# Substitutions in a minibinder against UreE

The target was the urease accessory protein UreE from Pseudomonas.

Target sequence: MLVIHRKVDTHPVWSAELHLNFEARSKSRLRCFSREGEDVGLFLERGQPPLRDGEFLQAQDGRIVRVCASPEK

Starting binder sequence: MSAVEILRLRVARQVRNLRRLIEIVEAYLHDPEEPLDPAERAWMEEVLRFLRREYPEAVRELRRLERRLGLKPGAAAAQ

Co-folded model of the target and the binder:
Amino acid sequence: MLVIHRKVDTHPVWSAELHLNFEARSKSRLRCFSREGEDVGLFLERGQPPLRDGEFLQAQDGRIVRVCASPEK
Amino acid sequence: MSAVEILRLRVARQVRNLRRLIEIVEAYLHDPEEPLDPAERAWMEEVLRFLRREYPEAVRELRRLERRLGLKPGAAAAQ
Repeated sequence: MLVIHRKVDTHPVWSAELHLNFEARSKSRLRCFSREGEDVGLFLERGQPPLRDGEFLQAQDGRIVRVCASPEK
Repeated sequence: MSAVEILRLRVARQVRNLRRLIEIVEAYLHDPEEPLDPAERAWMEEVLRFLRREYPEAVRELRRLERRLGLKPGAAAAQ
């Protein structure tokens, strides 16, 4: 399980990816699954802008997670 | 910096992240902005139980590393 509350600025290496469309990236609280199939809980501060393609997050165990924007229709 | 010092800094950040996450999830459960349905509440309670299990393990690891380095307990977790 990956539980996430914070963004990180710069990471050359990551161990998980979240593939999220714009609606999902706009939420402050989200349950989803990583590309690798692991259960993920996002608990971001409210009022923040949507997560952007290529942003990095850090999970509770120190793993780095990259946000990948899903194709839009 | 030694491998043990690098590991200590990583574990200290884990302790801070876990503590903050517990506070955030507790705040959602205690005073949600909107009512939680039973399934969402059950999931958040599962997340909180998971975090509360992980937190003391991380603290124990940090204290073990602090002892190996001759540091005061908890100093890095307070930063």

Every structure and every effect on binding described here was computed rather than measured.

Design 1. With tyrosine in place of the binder's Glu40, predicted affinity was essentially unchanged. This second-helix position gave up a salt bridge to target Arg29, and the ring only grazed the surface. New contacts elsewhere, including a hydrogen bond from binder Trp43 to target Asp39, may have compensated. The starting design remained the incumbent, the best so far and the base for further substitutions.

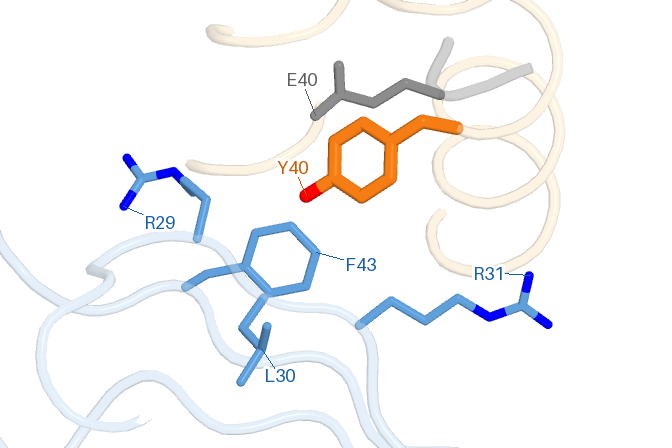
Tyrosine (orange) in place of Glu40 (gray), with target Arg29, Leu30, Arg31 and Phe43 in blue. These views use one predicted model apiece and draw its polar contacts as dashes; the discussion ignores those that don't recur across predictions.

Design 2. The binder received phenylalanine in place of Tyr28, aspartate in place of Glu33, arginine in place of Phe50 and asparagine in place of Leu51. The predicted loss was large. No reliable pose emerged, leaving the new contacts unknown. Binder Phe50 and Leu51 had covered target Val3, so polar replacements plausibly suited that hydrophobic spot poorly, though no substitution was isolated.

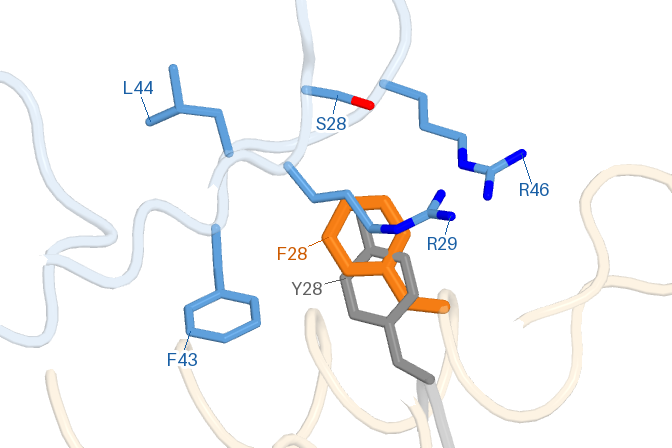
Phenylalanine in place of Tyr28, with target Ser28, Arg29, Phe43, Leu44 and Arg46.

Design 3. Aspartate in place of Glu34, in the binder's loop, was expected to enhance affinity. The glutamate had made no lasting contact, whereas aspartate formed salt bridges with target Arg29 and Arg46, while binder Glu33 let go of the latter. Since the charge was unchanged, the shorter side chain probably positioned it better. This design became the incumbent.

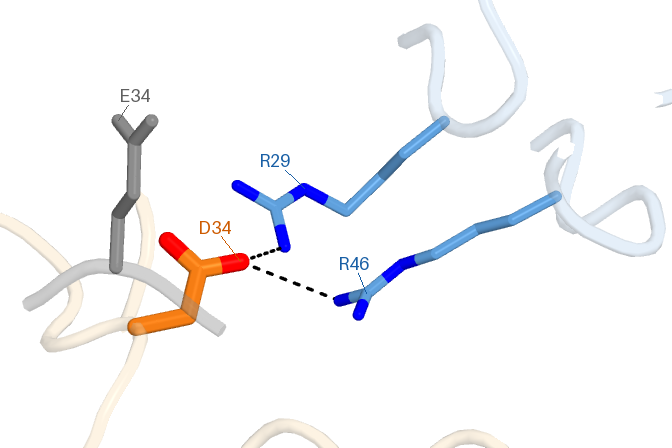
Aspartate in place of Glu34, with target Arg29 and Arg46.

Design 4. Arginine in place of Gln14, glutamine in place of Asn17, isoleucine in place of Met44 and arginine in place of Ala75 gave the binder a predicted loss. Glutamine kept the hydrogen bond to target Gln58 but left target His5, and isoleucine lacked methionine's contact with target Arg29. These changes may have outweighed a new hydrogen bond from binder Arg14 to the backbone of target Asp61. Position 75 still made no stable contact.

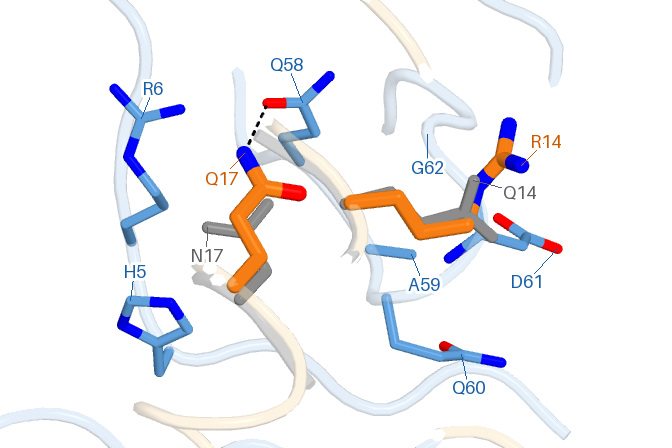
Glutamine in place of Asn17 and arginine in place of Gln14, with target His5, Gln58 and Asp61.

Design 5. This binder combined arginine in place of Gln14, glutamine in place of Asn17, tryptophan in place of Tyr28 and glutamate in place of Asp34. The set was expected to reduce affinity. Glutamate lost the salt bridges to target Arg29 and Arg46, consistent with design 3. Tryptophan also missed target Phe43, and positions 14 and 17 loosened, so the cause may have been shared.

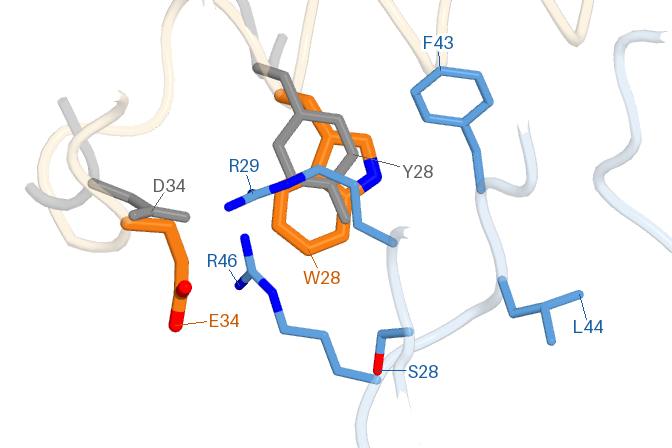
Tryptophan in place of Tyr28 and glutamate in place of Asp34, with target Arg29, Phe43 and Arg46.

Design 6. Glutamate in place of each of the binder's Asn17, Leu36 and Trp43, with threonine in place of Arg20, left predicted affinity about level. Tryptophan had lain across target Arg31, Gly41 and Phe43; its replacement made a salt bridge and a backbone hydrogen bond with that arginine. Binder Glu17 paired with target Arg6 and hydrogen-bonded to target His5. Polar gains apparently balanced lost packing, and the incumbent stayed.

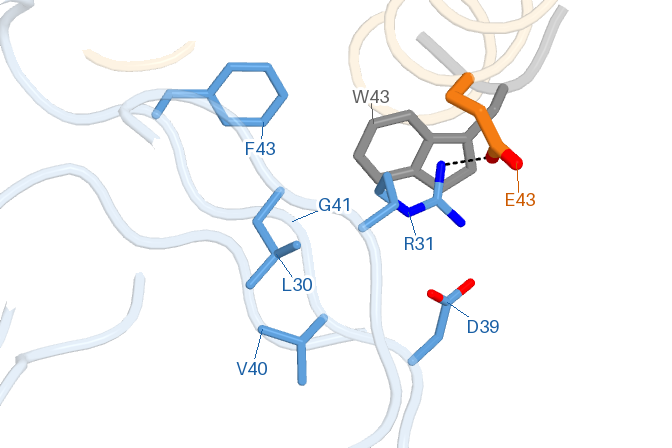
Glutamate in place of Trp43, with target Arg31, Gly41 and Phe43.

Design 7. The binder took glutamate in place of Arg13, tryptophan in place of Asn17, glutamine in place of Glu40 and aspartate in place of Trp43. A large predicted loss followed. Positions 13 and 40 disengaged, removing a salt bridge to target Arg29. Binder Trp17 and Asp43 touched target Arg6 and Arg31 respectively, but without the salt bridges of design 6, perhaps leaving the lost packing uncompensated.

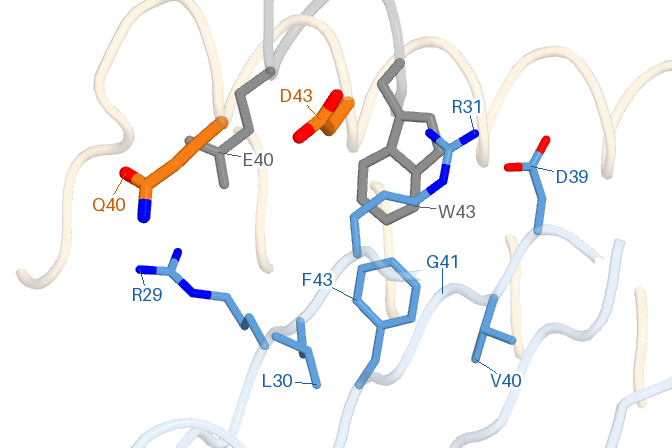
Aspartate in place of Trp43 and glutamine in place of Glu40, with target Arg29, Arg31 and Phe43.

Design 8. Asparagine in place of Leu18, tyrosine in place of Trp43, glutamate in place of Met44 and tryptophan in place of Val47 were expected to reduce the binder's affinity sharply. The complex could not be modelled with confidence. A charge beside target Phe43, or a bulky ring where valine had met target Val3, could have disrupted packing, but both explanations are conjecture.

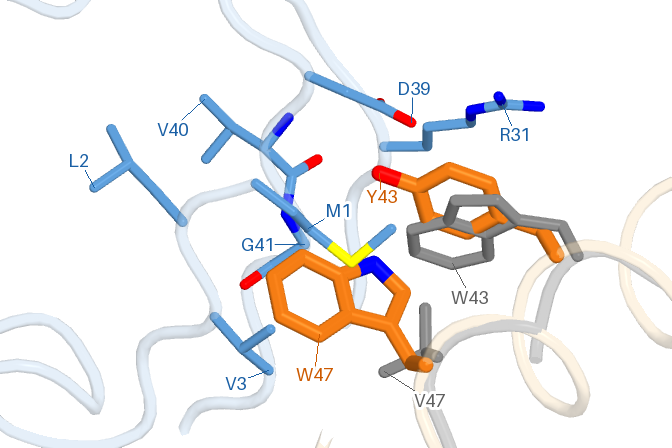
Tyrosine in place of Trp43 and tryptophan in place of Val47, overlaid on the earlier pose, with target Met1, Val3, Arg31 and Gly41.

Design 9. Tyrosine in place of Leu21, leucine in place of Trp43, alanine in place of Val47 and serine in place of Leu51 brought the binder a large predicted loss. Positions 21, 47 and 51 had all rested against target Val3, and none still did. The binder shifted, bringing its Leu43 onto target Met1 and Val3, which suggests that the original hydrophobic cluster had helped set the pose.

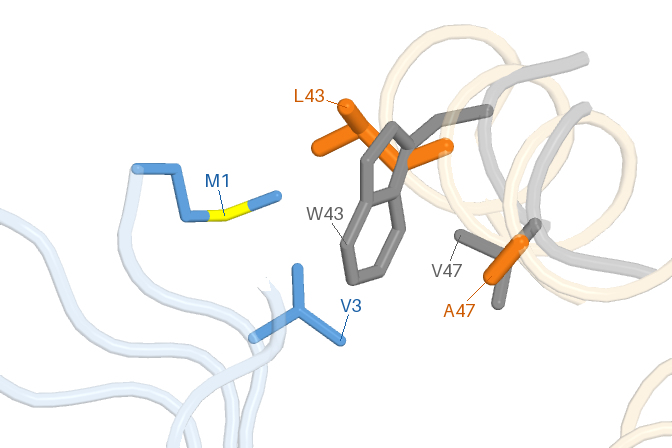
Leucine in place of Trp43 and alanine in place of Val47, with the old binder overlaid on the new pose beside target Met1 and Val3.

Design 10. Lysine in place of Ile24, on the binder's first helix, was expected to reduce affinity. It kept contact with target Phe43 and gained a salt bridge to target Glu45, but lost isoleucine's packing against target His5. Charged groups must shed water to pair, so the bridge was probably worth less than the branched hydrophobic side chain.

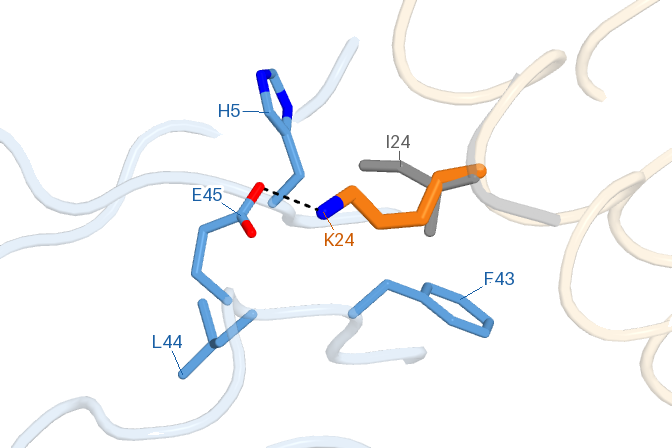
Lysine in place of Ile24, with target His5, Phe43, Leu44 and Glu45.

Design 11. The binder received valine in place of Arg13, isoleucine in place of Leu18, phenylalanine in place of Trp43 and alanine in place of Met44. The result was a predicted gain and a new incumbent. Valine removed a positive charge near target Arg6, plausibly easing repulsion. Isoleucine and phenylalanine preserved their predecessors' packing, alanine still met target Phe43, and binder Arg20 gained a salt bridge to target Glu45. No substitution could be credited alone.

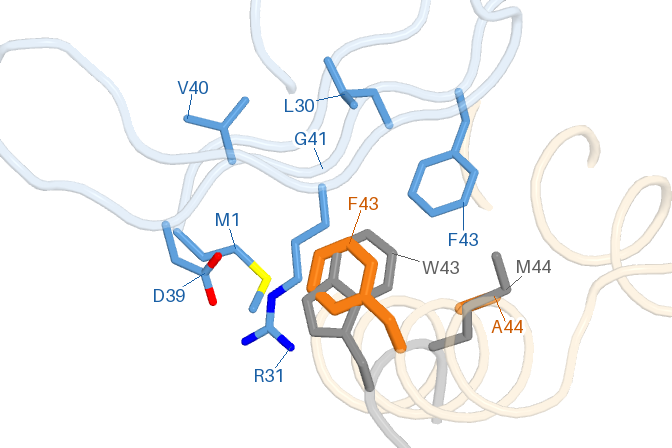
Phenylalanine in place of Trp43 and alanine in place of Met44, with target Arg31, Gly41 and Phe43.

Design 12. Valine in place of Ile24, phenylalanine in place of Asp31, asparagine in place of Asp34 and histidine in place of the binder's Phe43 were expected to reduce affinity greatly. The loop lost its salt bridges to target Arg29 and Arg46, and the shorter valine scarcely reached target Phe43. Histidine's hydrogen bond to the backbone of target Leu42 was apparently little compensation.

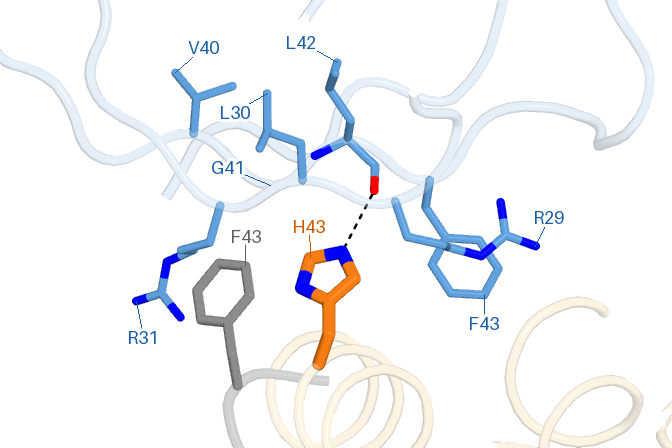
Histidine in place of binder Phe43, with target Arg29, Gly41, Leu42 and Phe43.

Design 13. With glutamine in place of Asn17, leucine in place of Ile18, tryptophan in place of Tyr28 and isoleucine in place of Ala44, the binder showed a large predicted loss. Tryptophan packed broadly but lacked tyrosine's hydrogen bonds to target Ser28 and Leu44. Glutamine held target Gln58 but lost target His5, Ala59 and Gln60. The larger side chains may have spoiled a close polar fit.

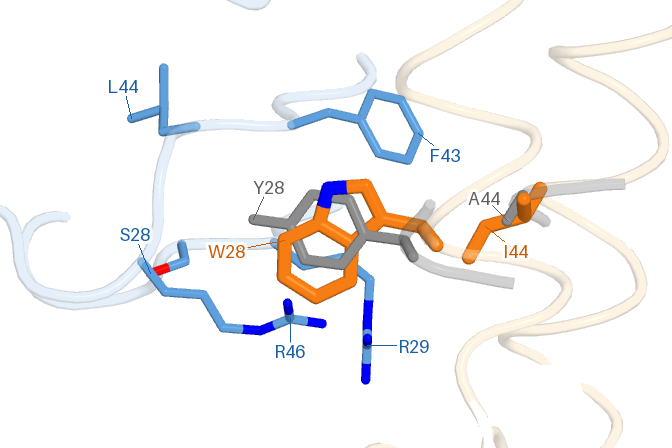
Tryptophan in place of Tyr28 and isoleucine in place of Ala44, with target Ser28, Arg29, Phe43 and Leu44.

Design 14. This binder carried phenylalanine in place of Asn17, asparagine in place of Asp34, isoleucine in place of Phe43 and threonine in place of Leu51. The predicted loss was substantial. Phenylalanine could not reproduce the hydrogen bonds to target Gln58 and Ala59, and neutral asparagine again forfeited the salt bridges at position 34. Isoleucine left target Phe43 and threonine left target Gln60; any of these changes could have contributed.

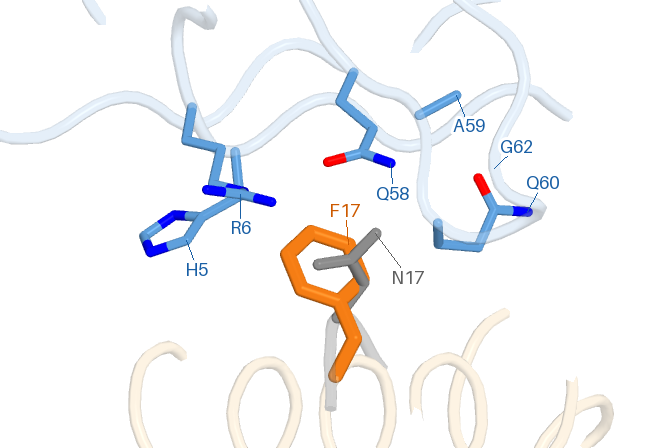
Phenylalanine in place of Asn17, with target His5, Arg6, Gln58, Ala59 and Gln60.

Design 15. Tryptophan in place of Phe50, on the binder's second helix, made little difference to predicted affinity. The larger ring kept target Met1 and Val3 and reached target Gln60, but binder Leu51 lost its packing. One contact seems to have displaced another, and the incumbent was retained.

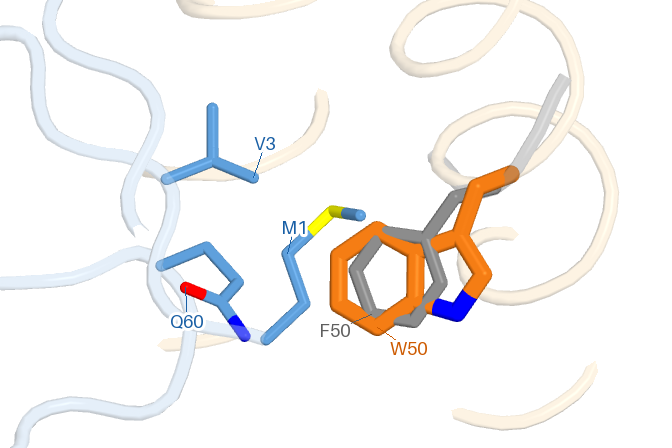
Tryptophan in place of Phe50, with target Met1, Val3 and Gln60.

Design 16. Methionine in place of Gln14, on the binder's first helix, was expected to leave affinity much the same. Glutamine had only brushed target Gln60 and Asp61, and methionine settled against the latter. A nonpolar chain probably gains little beside a charged loop residue, and the substitution was not kept.

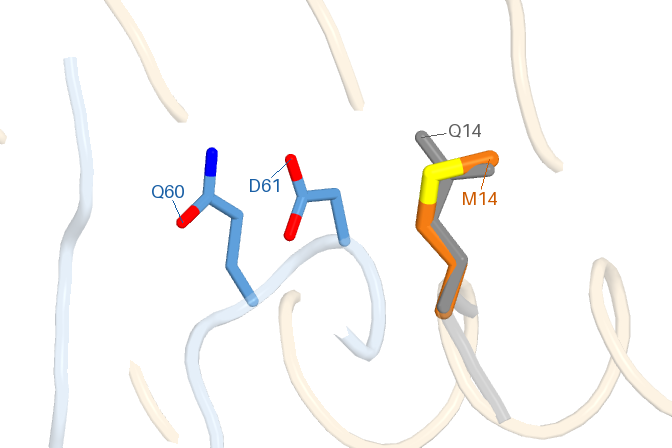
Methionine in place of Gln14, with target Gln60 and Asp61.

The best overall was design 11, a predicted gain over the starting binder, from which it differed by carrying Val13, Ile18, Asp34, Phe43 and Ala44.

Final binder sequence: MSAVEILRLRVAVQVRNIRRLIEIVEAYLHDPEDPLDPAERAFAEEVLRFLRREYPEAVRELRRLERRLGLKPGAAAAQ

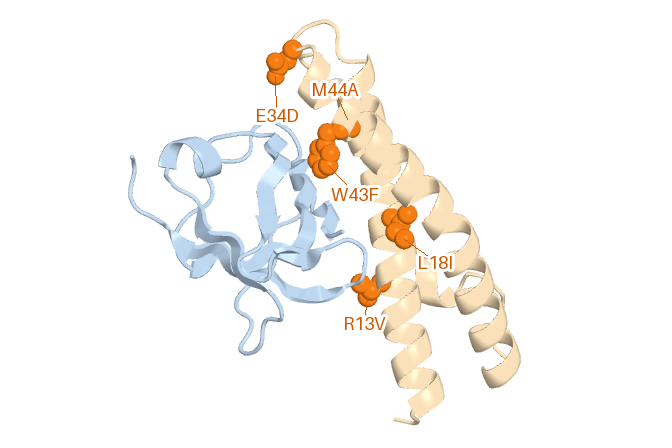
The final complex, with the target pale blue, the binder pale orange and side chains that differ from the start as orange spheres.

The predictions favor a hydrophobic face over target Val3, His5 and Phe43, supplied by binder Leu21, Ile24, Val25, Val47, Phe50 and Leu51. Beside it, the best design had phenylalanine at binder position 43 and a small residue at 44, although glutamate at 43 was tolerated in a combination that added salt bridges.

Around that face, the predictions favor well-placed polar groups. The clearest case is binder Asp34 pairing with target Arg29 and Arg46, the only predicted gain traced to one substitution; binder Asp31 and Glu40 served the same basic patch. Evidence from combined substitutions also favors the hydrogen bonds of binder Asn17 and Tyr28, and perhaps an uncharged position 13 near target Arg6.

The predictions argue against lysine at binder position 24 and, less directly, against neutralizing the loop's aspartates, making position 51 polar or putting tryptophan at 28. A new contact seldom brought a predicted gain when it cost existing packing or hydrogen bonds.